The target is large ribosomal subunit protein mL53 from Malacalcyonacea: MAAAKGLNLRFISKIKVVFNPFQWETASAREFLRILDTQTVRDSNPKCQIHSEISNKKNDPKIEVQFADKEAMVLDTGNMKVVDILSQFNKKYKEKEQTS

The starting antibody Fv: VH: QVQLQQSGAELVRPGASVTLSCKASGYPFIELDIHWVKQTPVHGLEWIGTIIPEVNKIAYNQKFKGKAILTAGKSSSTAYMELRSLTSEDSAVYYCTGEGYRAIYWGQGTLVTVSA VL: DVVMTQTPLSLPVSLGDQASISCRSSQSYEEFDFFIDRHWYLQKPGQSPNLLIYKNSNLASGVPDRFSGSGSGTDFTLKISRVEAEDLGVYFCSQELLNSVTFGGGTKLEIK

All structures and binding outcomes here come from a predictive model, not from measurement.

The first mutant has valine in place of light Tyr54 (numbering runs sequentially along each chain), a framework residue with no lasting target contact. The edit is predicted to be tolerated, and the starting design remains the incumbent. Valine makes no lasting contact either, which probably explains the indifference.

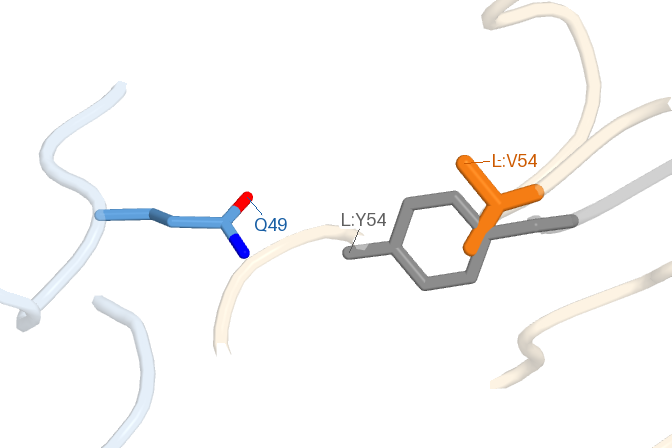
Valine in place of light Tyr54 near target Gln49, with the old side chain gray, the new one orange and the target blue. Only one of the repeated predictions is pictured each time, with dashes for its possible hydrogen bonds; only those that persist from model to model count as bonds in the text.

Next comes arginine in place of heavy Asp33, which forms a salt bridge from CDR-H1 to target Lys70. Predicted affinity decreases. Arginine hydrogen-bonds to the backbone of target Ala68, and light Asp37 picks up a bridge to target Lys70. Neither gain seems to offset putting a positive charge against that lysine.

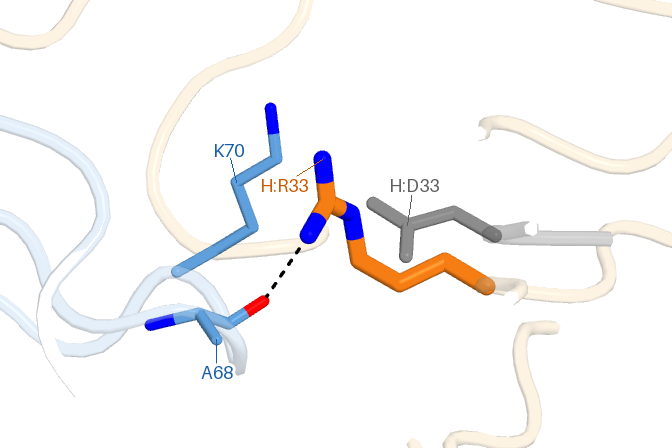
Arginine in place of heavy Asp33, with target Ala68 and Lys70.

In CDR-L1, a mutant puts lysine in place of light Glu31, which only grazes target Glu64. The modelled interaction gets stronger, and this becomes the incumbent. The lysine's contact is just as marginal, so the benefit may be electrostatic, with attraction replacing repulsion near the target's carboxylate.

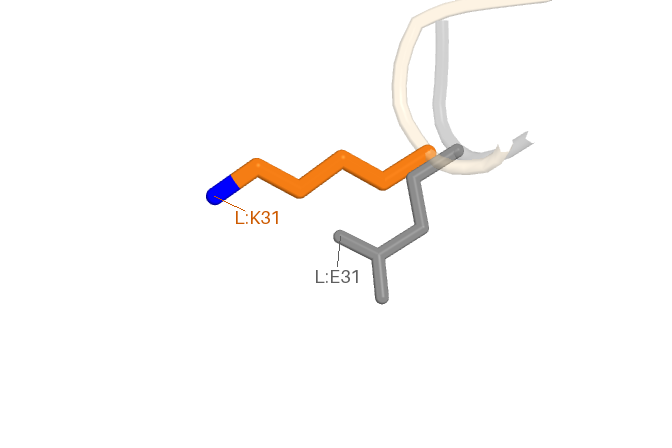
Lysine in place of light Glu31, with no target residue close enough to draw.

Heavy Glu54 in CDR-H2 has no consistent target partner. Phenylalanine in its place is predicted to be advantageous and is carried forward alongside light Lys31. The ring lies against target Arg10, Phe11 and Ala68, while heavy Tyr27 gains a hydrogen bond to target Lys47. Covering nonpolar loop surface that glutamate leaves unused is the likely benefit.

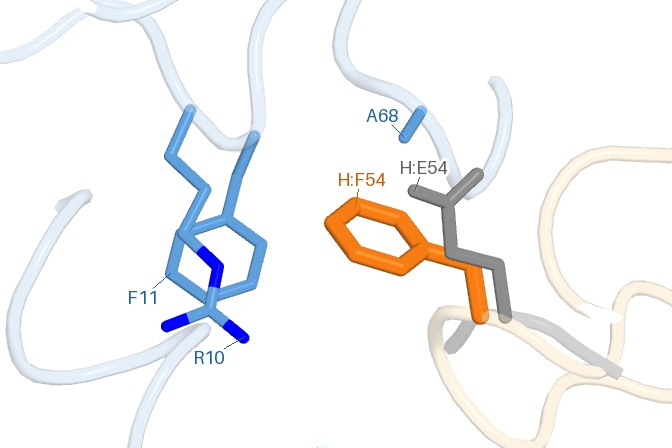
Phenylalanine in place of heavy Glu54, with target Arg10, Phe11 and Ala68.

Another mutant has asparagine in place of light Phe34. This CDR-L1 residue makes a backbone hydrogen bond to target Lys14 and rests on the target's strands at Lys14, Ile15, Lys16, His51 and Glu64. Predicted affinity decreases sharply. Asparagine reaches only target Lys16, and is probably too small and polar to cover the patch.

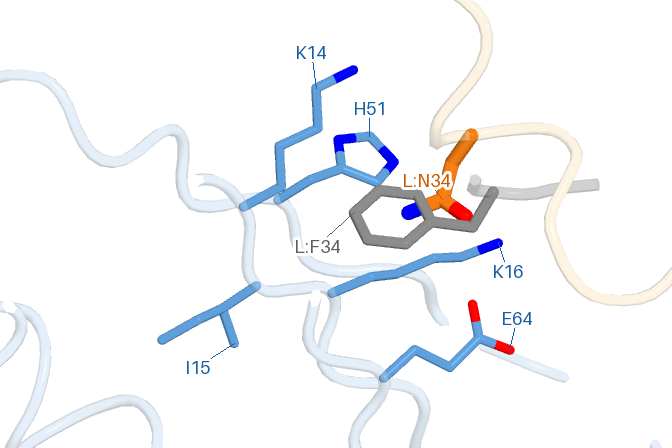
Asparagine in place of light Phe34, with target Lys14, Ile15, Lys16, His51 and Glu64.

Three edits come together: tyrosine in place of heavy Ile52, and tryptophan in place of both heavy Phe54 and light Phe34. The isoleucine touches target Asp69 and Lys70, and the phenylalanines cover the patches just described. The modelled interaction gets much weaker. Heavy Tyr52 keeps both partners, but heavy Trp54 loses target Arg10, and light Trp34 retains only target Lys16 and His51. The larger rings may fit poorly, though no single edit can be blamed.

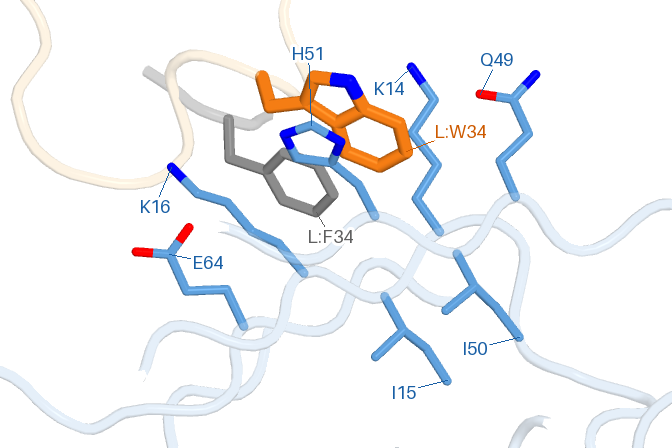
Tryptophan in place of light Phe34, with target residues including Lys14, Lys16, His51 and Glu64.

Histidine in place of heavy Lys57 changes a CDR-H2 residue that leans on target Asp69. Predicted affinity is about the same, so the incumbent keeps its lysine. Histidine preserves the contact, suggesting that a full positive charge is unnecessary here.

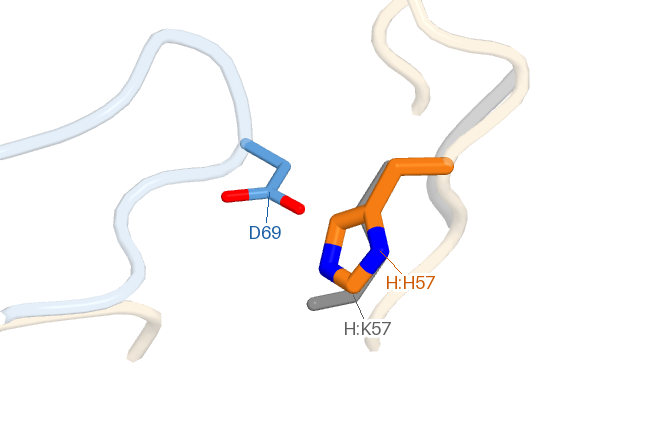
Histidine in place of heavy Lys57, beside target Asp69.

Light Phe35 in CDR-L1 spans the target's strand residues Glu64, Val65, Gln66, Ala72 and Val74. Asparagine in its place is predicted to be damaging. It touches target Ala72 and hydrogen-bonds to the backbone of target Val65, while light Lys31 and Phe32 pick up nearby contacts. These apparently cannot replace the ring's broad face.

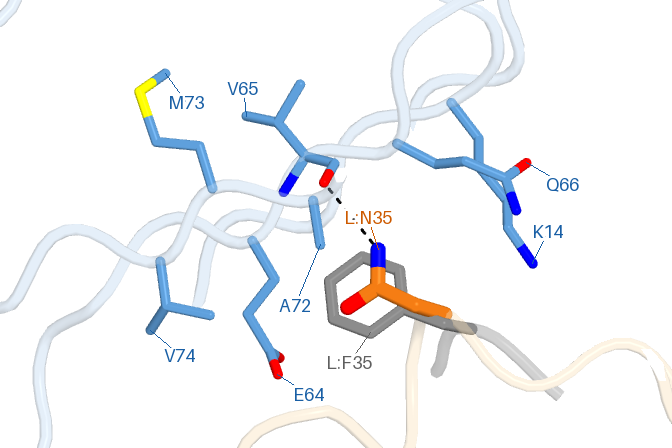
Asparagine in place of light Phe35, with target residues including Val65, Ala72 and Val74.

In CDR-L3, glutamine goes in place of light Leu98, which brushes target Gln66, Lys70 and Ala72. The modelled interaction is essentially unchanged, and the incumbent stands. Glutamine still skims target Lys70 and Ala72, so leucine's nonpolar surface probably contributes little.

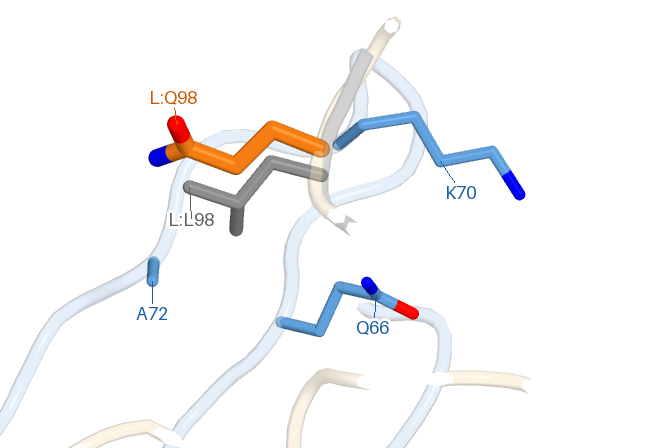
Glutamine in place of light Leu98, with target Gln66, Lys70 and Ala72.

Leucine in place of light Phe35 revisits the ring lying across the target's strands around Val65 and Val74. Predicted affinity decreases greatly. Leucine touches only target Gln66, and heavy Tyr27 loses its hydrogen bond to target Lys47. Hydrophobicity alone seems insufficient, as leucine offers neither the ring's flat surface nor asparagine's side-chain hydrogen bond.

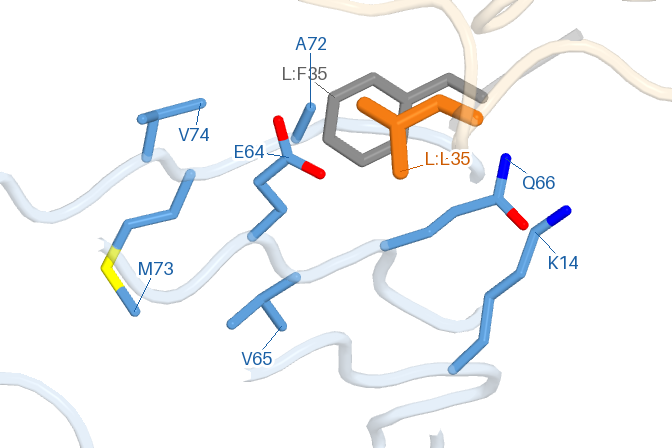
Leucine in place of light Phe35, with target residues including Glu64, Gln66 and Val74.

A further mutant has lysine in place of heavy Val55, which sits in CDR-H2 against target Phe11, Ala68 and Asp69. The edit is predicted to be severely damaging. The model cannot place the antibody reliably, so the new contacts are unknown. A long, positive side chain may be unwelcome so near target Lys96.

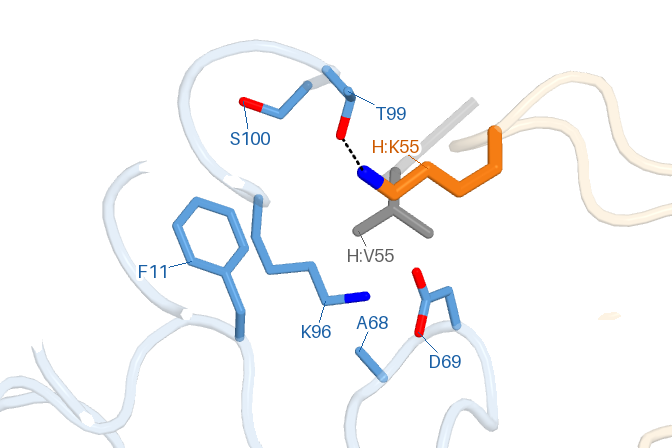
Lysine in place of heavy Val55, with target residues including Phe11, Ala68, Asp69 and Lys96.

The next mutant combines arginine in place of heavy Tyr27, leucine in place of heavy Ile52 and arginine in place of heavy Phe54. The tyrosine hydrogen-bonds to target Lys47, the isoleucine meets target Asp69 and Lys70, and the phenylalanine covers target Arg10, Phe11 and Ala68. The modelled interaction gets far weaker. Heavy Arg27 has no stable partner, heavy Leu52 keeps only target Asp69, and heavy Arg54 hardly reaches target Ala68. Heavy Glu31 also loses its salt bridge to target Lys47. Added positive charge near basic target residues could be responsible, but the edits are not tested separately.

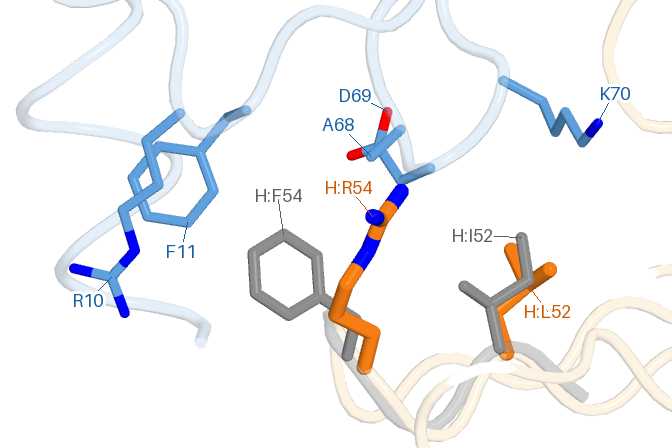
Leucine in place of heavy Ile52 and arginine in place of heavy Phe54, with target Arg10, Phe11, Ala68, Asp69 and Lys70.

With lysine in place of light Phe35, the ring covering target Glu64 to Gln66, Ala72 and Val74, predicted affinity decreases steeply. No dependable arrangement of the complex emerges. A flexible, charged chain is presumably a poor substitute for a ring on this partly nonpolar surface, even with target Glu64 nearby.

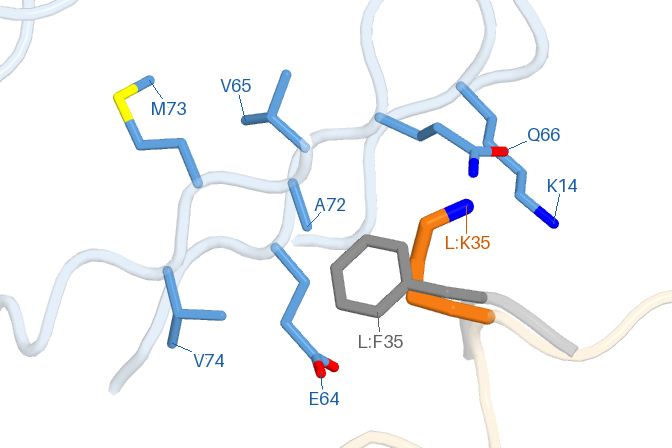
Lysine in place of light Phe35, laid onto the incumbent's pose, with target residues including Glu64, Ala72 and Val74.

One mutant carries leucine in place of light Phe32, glutamate in place of light Asp33 and aspartate in place of light Asn99. Only the asparagine has a persistent contact, with target Lys70. The combination is predicted to be advantageous, and all three edits enter the incumbent. Light Leu32 and Glu33 make no regular contact, light Asp99 stays against target Lys70, and heavy Lys57 gains a hydrogen bond to the backbone of target Asp69. An acid beside the target lysine plausibly helps, but no new salt bridge appears and the credit cannot be assigned to one edit.

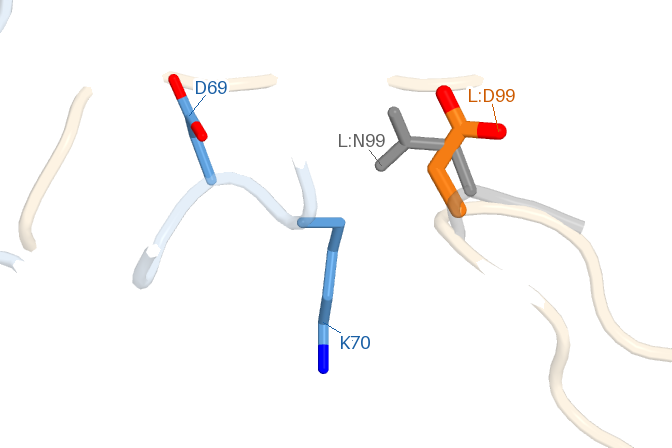
Aspartate in place of light Asn99, with target Asp69 and Lys70.

Glutamine in place of heavy Val55 alters the residue touching target Phe11, Ala68 and Asp69. This is predicted to be tolerated, without displacing the incumbent. Glutamine gives up target Ala68 but hydrogen-bonds to the backbone of target Lys96, as heavy Asn56 now does to that of target Thr99. Since a longer polar residue fits, lysine's trouble here is more likely charge than size.

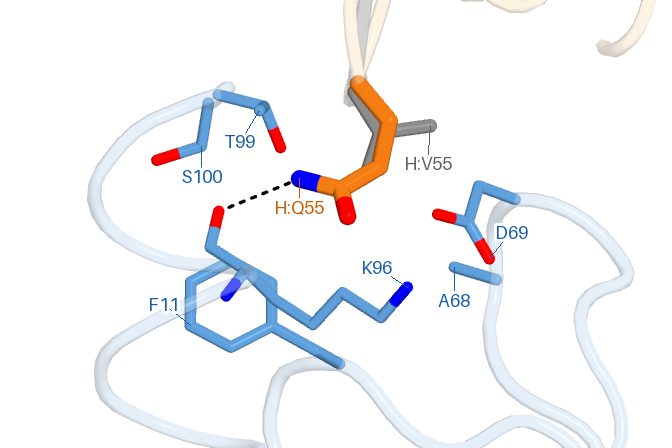
Glutamine in place of heavy Val55, with target residues including Phe11, Asp69, Lys96 and Thr99.

Another combination has histidine in place of heavy Ile52, arginine in place of heavy Lys57 and isoleucine in place of light Phe35. In the incumbent, both heavy residues touch target Asp69, heavy Ile52 also meets target Lys70, and light Phe35 lies across the target's strands. Together the edits are predicted to be highly damaging. The antibody's position becomes too uncertain to read contacts from. Losing the ring is a likely contributor, given the other mutants at light position 35, but the heavy edits may also play a part.

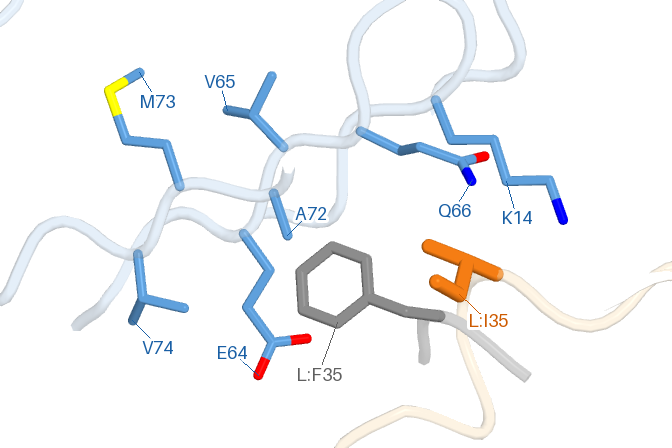
Isoleucine in place of light Phe35, with target residues including Glu64, Val65, Gln66, Ala72 and Val74.

Isoleucine goes in place of light Leu98, which has glancing contacts with target Gln66, Lys70 and Ala72. The modelled interaction gets weaker. Isoleucine settles against target Lys70, which does not explain the loss. Because glutamine is tolerated here, branching next to the backbone may be what disturbs the loop.

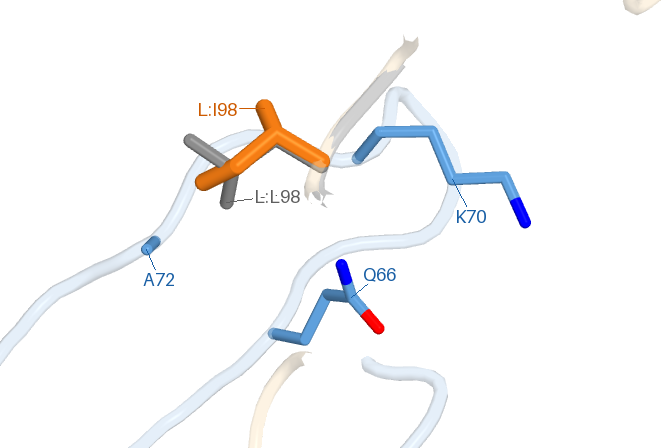
Isoleucine in place of light Leu98, with target Gln66, Lys70 and Ala72.

The best design overall differs from the start by heavy Phe54 and light Lys31, Leu32, Glu33 and Asp99. Its interface is confidently modelled, and its predicted affinity is far above the starting design's. Its sequence is: VH: QVQLQQSGAELVRPGASVTLSCKASGYPFIELDIHWVKQTPVHGLEWIGTIIPFVNKIAYNQKFKGKAILTAGKSSSTAYMELRSLTSEDSAVYYCTGEGYRAIYWGQGTLVTVSA VL: DVVMTQTPLSLPVSLGDQASISCRSSQSYEKLEFFIDRHWYLQKPGQSPNLLIYKNSNLASGVPDRFSGSGSGTDFTLKISRVEAEDLGVYFCSQELLDSVTFGGGTKLEIK

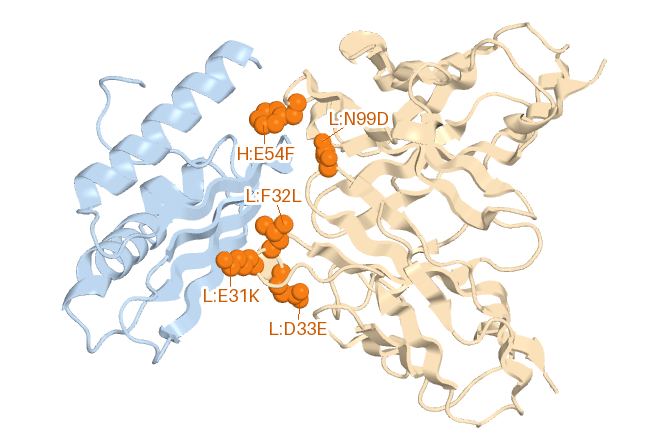
The whole final complex, with the target pale blue, the antibody pale orange and the side chains that differ from the start as orange spheres.

Against this target, the predictions favor phenylalanines at light positions 34 and 35, lying across the target's strands, and a third at heavy position 54, against target Phe11 and Ala68. Around these rings, acids meet the target's lysines: heavy Asp33 and light Glu96 pair with target Lys70, heavy Glu31 with target Lys47, and light Asp37 with target Lys14. Of those acids, only heavy Asp33 is tested by an edit. Lysine is preferred over glutamate at light position 31, near target Glu64, and light Leu32, Glu33 and Asp99 are favored as a set. There is predicted latitude for glutamine at heavy position 55 or light position 98, histidine at heavy position 57 and valine at light position 54. The predictions argue against replacing light Phe34 or Phe35, putting positive charge at heavy position 33 or 55, and using isoleucine at light position 98.